# Substitutions in a minibinder modelled against a Bacteroidota copper chaperone

The starting design was a 64-residue minibinder with four helices, set against strands and acidic loops of a copper chaperone from Bacteroidota.

Target: MIEVFKTDVIDRRQADRLIDQIHTIQSAYSATFDLEDCDKILRIKSTNGIVDACVIIRILRDFGFNAEVLADDDHVISQPFF

Starting design: MSDEEIFYIIKKNERLRIIYNIIYTRLKQGQKSGLGKFYYRIATEVGIDPPEFRRFVERRLKQQ

Backbone model:
Amino acid sequence: MIEVFKTDVIDRRQADRLIDQIHTIQSAYSATFDLEDCDKILRIKSTNGIVDACVIIRILRDFGFNAEVLADDDHVISQPFF
Amino acid sequence: MSDEEIFYIIKKNERLRIIYNIIYTRLKQGQKSGLGKFYYRIATEVGIDPPEFRRFVERRLKQQ
């Protein structure tokens, strides 16, 4: 499963620290950042289940950063829209 | 994967064309925020990483 977050993380060193912390807290999660995206995207993949967004939001908050789940448009994209 | 190959895959698939056009139109209008899920969806179907796809679209916007 994959979850995508908008964040306010700018610095690559802090992004790398967050990736390490996320993996430490949940070894099944694989985290990547796209800091060139205007939303400073954090993507979480889980190899064995769901992604718990609350855990991710709390981890970032503890480091002084914000994260929010990007809106789920799967219904719009997966179904005829417009 | 080359830009030509990416675009060919998108052109041959109606669903990918629709998603691509949403992204392109929003970027053209200056609405860059909130696209990360769209990038993920189309990149996965094309077979590239989402940042690769975002960069592809940005290159096409510059090539007017």

All structures and outcomes here were model predictions, and experiments might give different results.

Binder loop residues S33 and G34 hydrogen-bonded to target D39. On helix 3, K37 and R41 formed salt bridges with target E3 and D74, while Y40 lay against target I2 and R43. Binder I19 and F38 met target I77. On helix 4, P50 and P51 rested on target R43 and D34, and R54 and R55 faced the target's acidic D34, E36 and D37.

A script chose the substitutions, applying each step to the best design so far, called the template. Residues belong to the binder unless assigned to the target.

## Step 1: K32→P

K32→P ranked better than the starting design and was carried forward. In the loop before helix 3, lysine had only grazed target C38, whereas proline settled against it. The ring offers a compact nonpolar surface and restricts the backbone, which may have steadied the adjacent residues that held target D39.

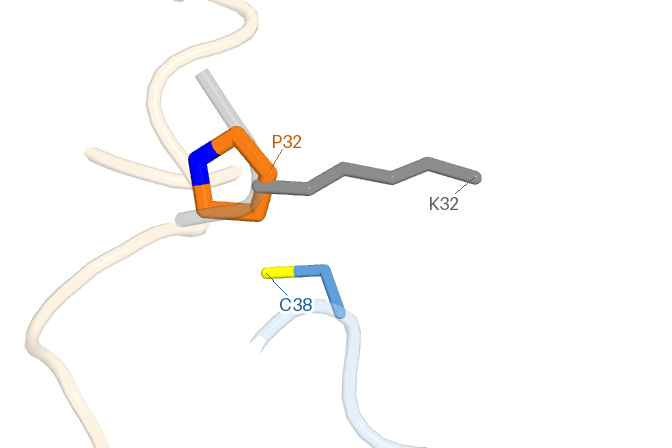
K32→P beside target C38, with the old side chain gray, the new one orange and target residues blue. Only one of the repeated predictions is pictured each time, with dashes for its possible hydrogen bonds; the text counts only contacts that most of the models share.

## Step 2: I10→Q/K11→R/R17→K/R55→N

With I10→Q/K11→R/R17→K/R55→N, predicted binding was reduced, and the template was kept. The variant could not be placed reliably. I10 and K11 in helix 1 and R17 in helix 2 had made no lasting target contact, and R55 had only brushed target E36, so the contacts explained little.

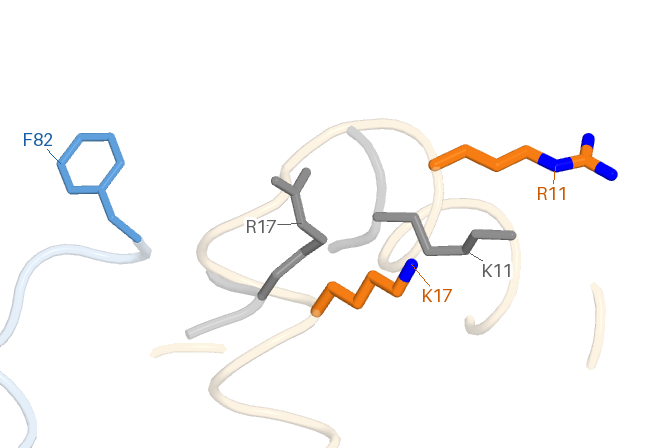
K11→R and R17→K, shown with target F82.

## Step 3: K11→R/N21→S/I22→V/G34→A

K11→R/N21→S/I22→V/G34→A ranked worse, gave no dependable pose and was dropped. In helix 2, N21 and I22 had touched target F82 and I77, and both became smaller. The backbone of G34 had bonded to target D39, possibly in a conformation less accessible to alanine. These effects could not be separated.

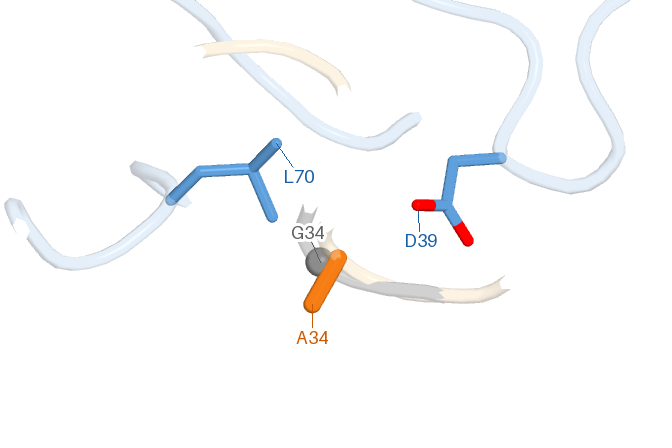
G34→A near target D39 and L70.

## Step 4: K37→R/R41→K/F53→I/V57→M

The modelled interaction got stronger with K37→R/R41→K/F53→I/V57→M, which became the template. R37 kept the lysine's salt bridge to target E3 and its contacts with target V4 and D72, adding a hydrogen bond to the backbone of target L70. K41 paired with target D72 as well as D74. Positions 53 and 57 in helix 4 stayed off the interface, and R54 lost its salt bridge to target D37. The new helix 3 bonds may have helped, though no substitution was isolated.

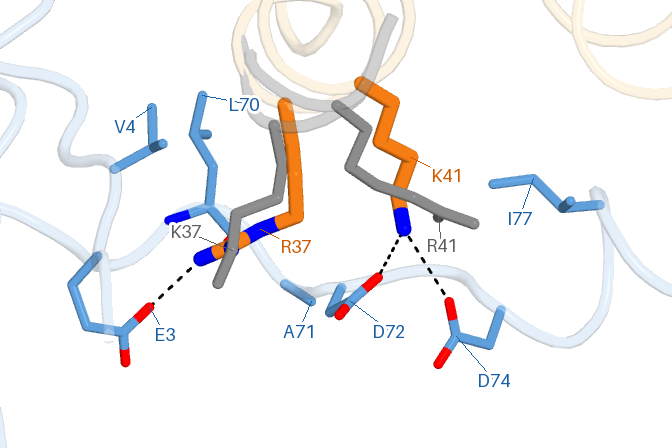
K37→R and R41→K among target E3, V4, L70, D72 and D74.

## Step 5: I19→V/G36→L/R37→Y/F38→I

I19→V/G36→L/R37→Y/F38→I ranked far worse and was discarded, its placement uncertain. Tyrosine could not replace the charge that R37 had offered target E3. G36, early in helix 3, had sat close to target V4, I41 and L70, where leucine may not have fitted. The side chains at 19 and 38, both near target I77, also shrank.

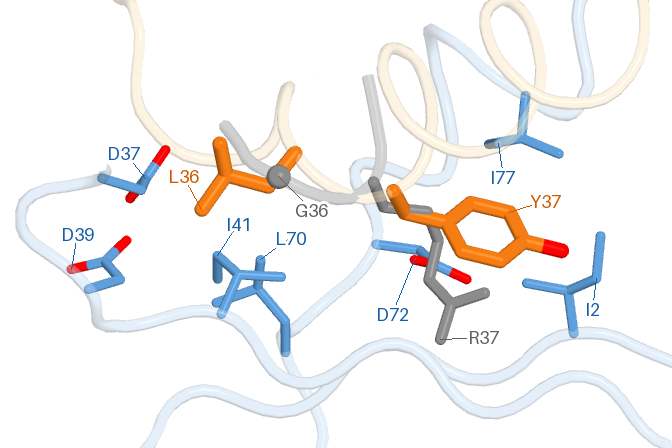
R37→Y and G36→L with target I2, D39, I41, L70 and D72.

## Step 6: R15→N/P51→L/R54→L

For R15→N/P51→L/R54→L, the predicted effect was strongly negative, so the template stood. No reliable complex emerged. R15 had been outside the interface, but P51 had touched target D34, and R54 had formed salt bridges with target D34 and E36. Leucines probably suited this acidic patch poorly, since they cannot pair with carboxylates.

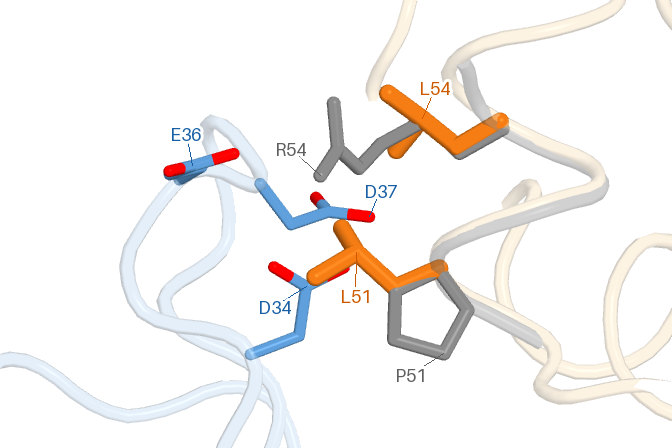
R54→L and P51→L, overlaid on the template's pose, with target D34, E36 and D37.

## Step 7: N21→Q

N21→Q left predicted binding essentially unchanged and was not kept. In this template, neither amide side chain held a persistent contact from helix 2. I18 gained a contact with target I77, without evident benefit.

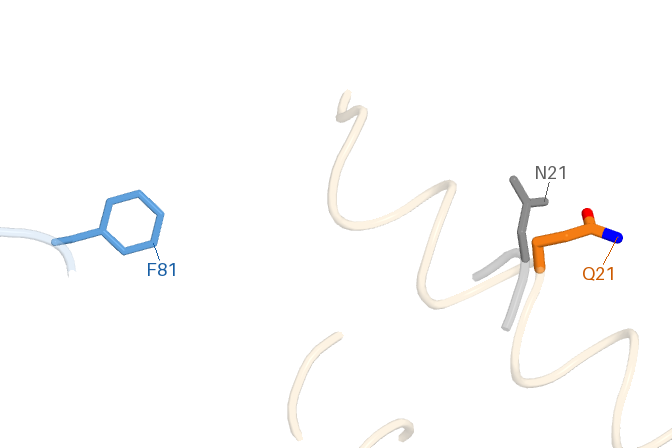
N21→Q, shown with target F81.

## Step 8: R37→Q

R37→Q made the design far less likely to bind, by the model, and was rejected. The pose became unreliable. Arginine had linked target E3, V4, D72 and the L70 backbone. Glutamine can donate hydrogen bonds but is shorter and neutral, so this single substitution suggested a need for positive charge, reach or both.

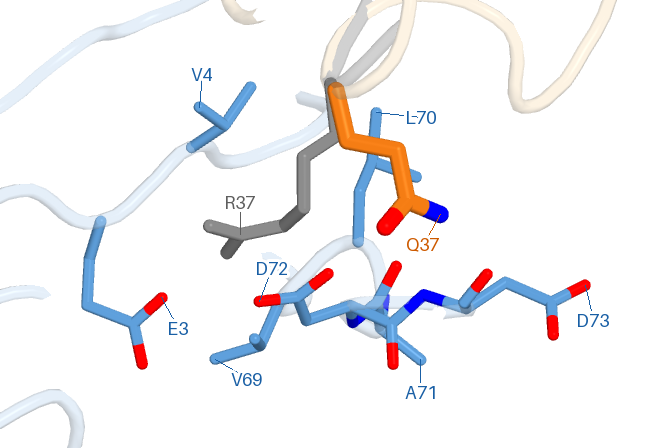
R37→Q, overlaid on the template's pose, with target E3, V4, L70 and D72.

## Step 9: M1→Q/I18→M/R37→K/F38→K

Predicted binding fell sharply with M1→Q/I18→M/R37→K/F38→K, which had no trustworthy pose and was set aside. M1 had been off the interface, while I18 and F38 had met target F81 and I77. Lysine at 37 had worked in the starting design, so its return was probably not the whole cause. A charge replacing nonpolar F38 may have contributed.

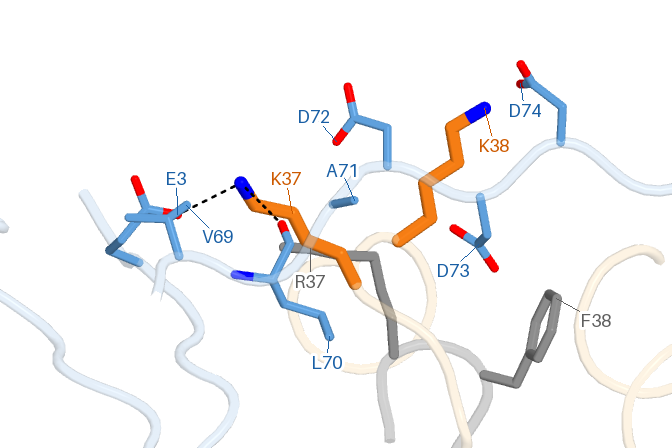
R37→K and F38→K with target E3, L70, D72, D73 and D74.

## Step 10: P51→A

P51→A improved predicted binding and entered the template. Alanine preserved the contact with target D34, and nearby D49 gained a salt bridge to target R43. Removing the proline ring may have let the start of helix 4 adjust while keeping a small side chain against the target.

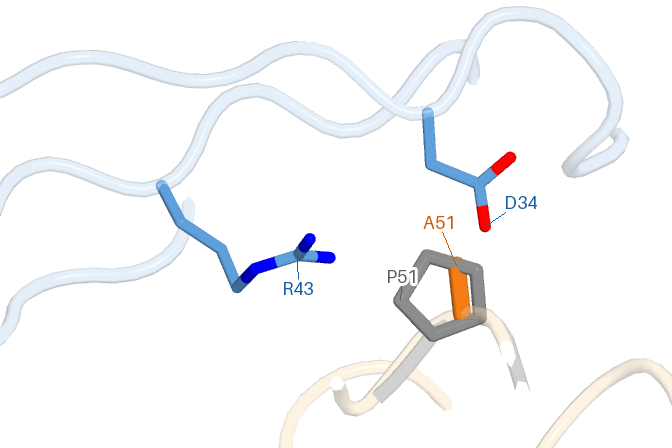
P51→A beside target D34 and R43.

## Step 11: P50→L

With P50→L, the modelled interaction became much weaker, and proline was retained. The model no longer located the binder with confidence. P50 had rested on target R43 at the start of helix 4. Leucine may have crowded that strand, or the helix may have needed proline's rigidity.

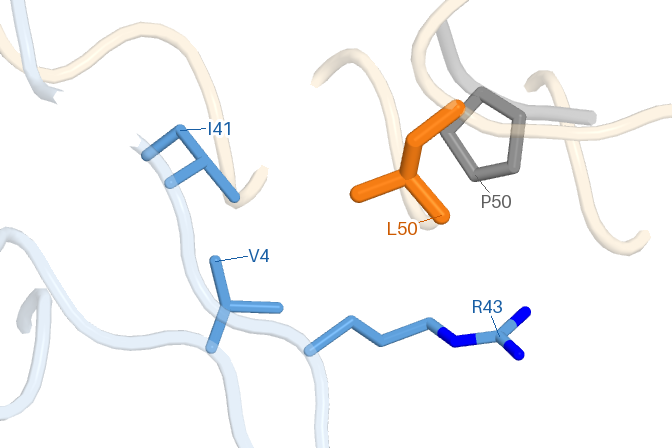
P50→L near target V4, I41 and R43.

## Step 12: I18→M/Q29→K/P32→R/F38→L

I18→M/Q29→K/P32→R/F38→L ranked worse and was not adopted. R32 only skimmed target C38, much as the original lysine had. L38 lost the phenylalanine's contacts with target D73 and I77 and merely grazed target D74. In helix 2, position 18 lost a marginal contact with target V76, and position 29 stayed clear. Losing P32 was a plausible cause, given step 1.

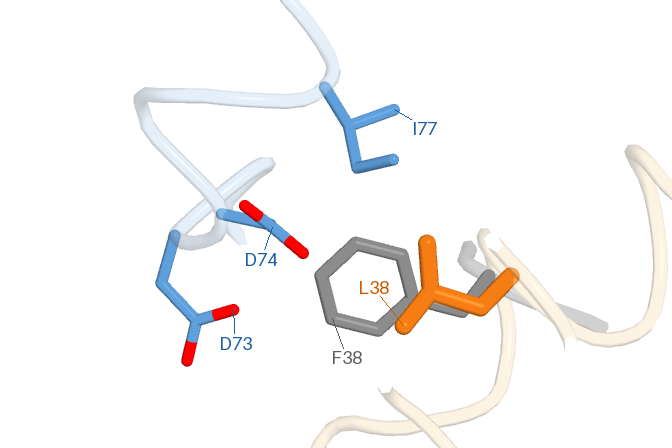
F38→L with target D73, D74 and I77.

## Step 13: I19→L/R37→V/A51→L/R54→L

The predicted effect of I19→L/R37→V/A51→L/R54→L was strongly negative, and the template remained. No credible pose was found. I19 and A51 had touched target I77 and D34, but the likelier problem was removing the arginines that paired with target E3, D34 and E36. Step 8 had already shown how sensitive position 37 was.

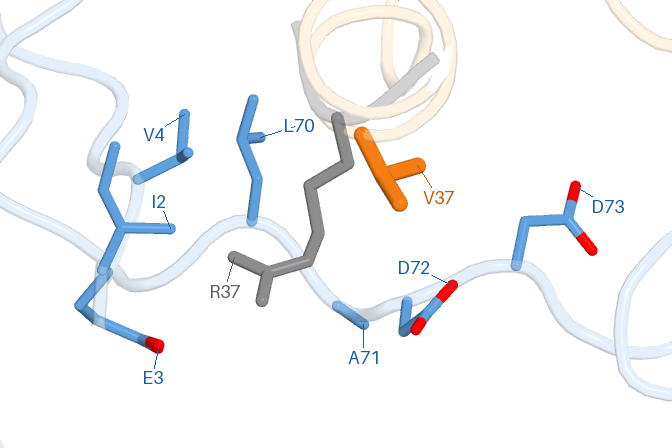
R37→V, overlaid on the template's pose, with target E3, V4, L70 and D72.

## Step 14: E45→V

E45→V ranked about level with the template and was not carried forward. Neither residue engaged the target from this helix 3 position, consistent with the small effect of removing its charge.

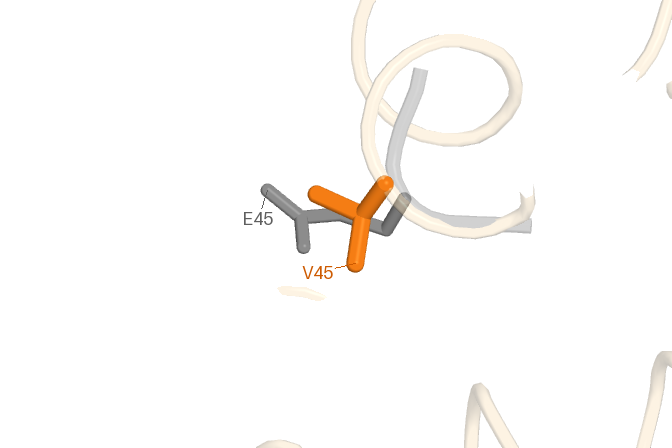
E45→V, with no target residue near enough to be drawn.

## Step 15: R26→S/Y39→W/D49→N/R54→G

R26→S/Y39→W/D49→N/R54→G greatly reduced predicted binding and was dropped, with the pose unresolved. R26 had made no stable contact, and Y39 had only brushed target D37. The other substitutions removed the charges that paired D49 with target R43 and R54 with target D34 and E36. Glycine may also have destabilized helix 4.

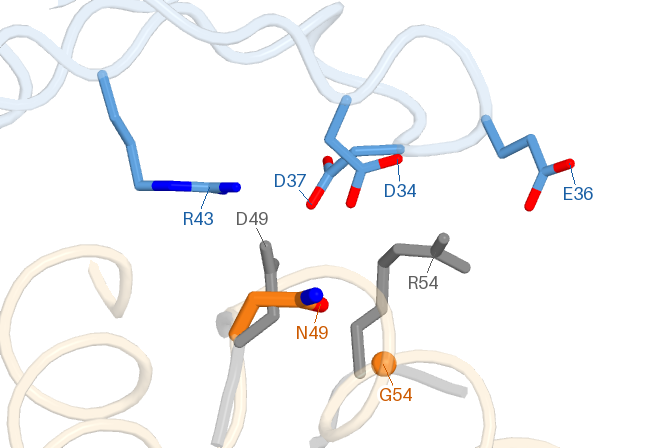
R54→G and D49→N, overlaid on the template's pose, with target D34, E36, D37 and R43.

## Step 16: K11→M

K11→M had a roughly neutral predicted effect, so lysine stayed. This helix 1 position lay away from the target with either side chain, and its charge appeared dispensable.

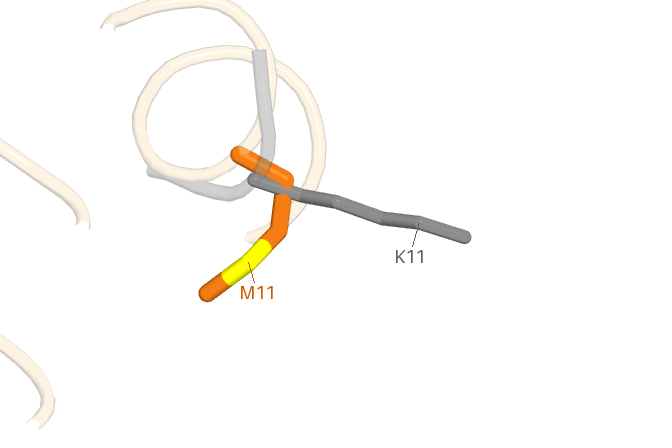
K11→M, with no target residue within drawing range.

## Step 17: I18→M/F38→L/A43→G

I18→M/F38→L/A43→G ranked better and became the template. None of the new residues held a lasting target contact, and position 38 gave up target D73 and I77. Elsewhere, the G36 backbone gained a hydrogen bond to target R43, while D49 lost its salt bridge to that residue. Glycine at 43 may have let helix 3 shift. Because step 12 shared I18→M/F38→L, the opposite outcomes pointed to a benefit from A43→G, a cost from Q29→K/P32→R, or both.

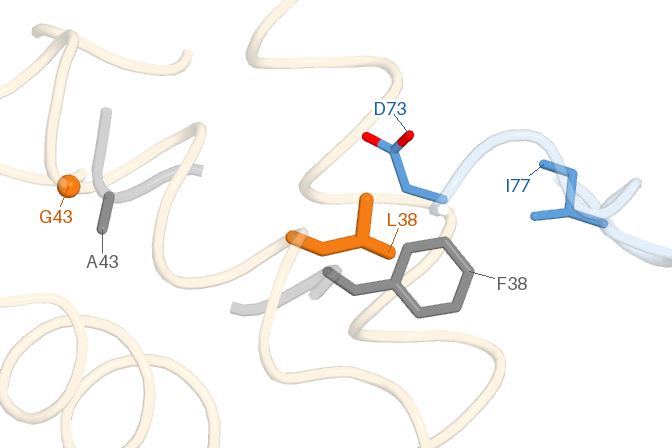
F38→L and A43→G, shown with target D73 and I77.

## Step 18: N21→L/G36→N/R37→S/L38→I

By the model, N21→L/G36→N/R37→S/L38→I was far less likely to bind, and it was discarded. Its placement was unreliable. N21 and L38 had not engaged the target. Serine lacked the charge and length with which R37 had reached target E3 and L70, and asparagine added bulk where the G36 backbone had met target R43.

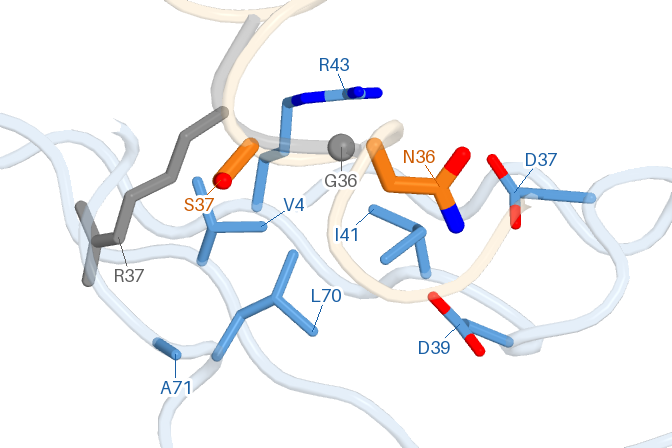
R37→S and G36→N, overlaid on the template's pose, with target V4, D39, I41, R43 and L70.

## Step 19: R55→N

The modelled interaction got weaker with R55→N, and arginine was kept. Its salt bridge from helix 4 to target E36 gave way to a glancing contact. The G36 bond to target R43 and the A51 contact with target D34 also disappeared. Salt bridges gained by K41, D49 and R54, with target D74, R43 and D37 respectively, evidently did not compensate.

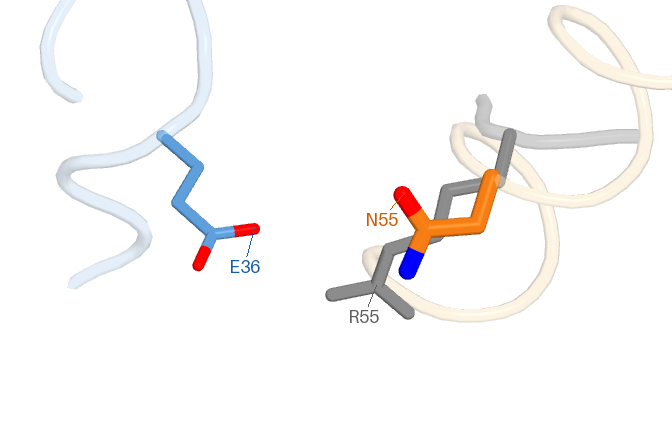
R55→N beside target E36.

## The final design

The best design came from step 17 and carried I18→M/K32→P/K37→R/F38→L/R41→K/A43→G/P51→A/F53→I/V57→M. It ranked far better than the start, with a confidently predicted interface.

Final design: MSDEEIFYIIKKNERLRMIYNIIYTRLKQGQPSGLGRLYYKIGTEVGIDPAEIRRFMERRLKQQ

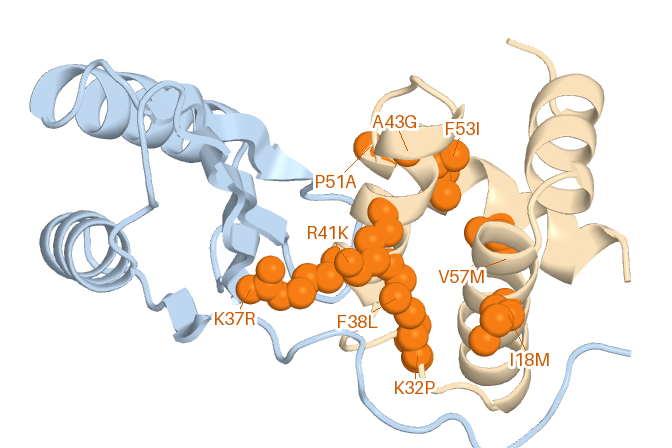
The final complex, with the target pale blue, the binder pale orange and side chains differing from the start as orange spheres.

## What the predictions favored against this target

The predictions favored long, positive side chains facing the target's acidic residues. R37 paired with target E3 and reached the L70 backbone, and every variant with a neutral residue there ranked far worse. R54 and R55 served target D34 and E36, although R54 was only ever replaced alongside other residues.

Compact residues suited the close approaches: P32 on target C38, P50 on target R43 and A51 on target D34. G34 and G36 offered backbone hydrogen bonds to target D39 and R43, and variants enlarging them lost ground, always with other substitutions present. S33 on target D39 and Y40 on target I2 persisted but were never varied.

Single substitutions at 11, 21 and 45 mattered little, and the aromatic ring at 38 was not essential. The changes to avoid, by these predictions, were neutralizing the interface arginines and adding bulk at the tight glycine, proline and alanine positions.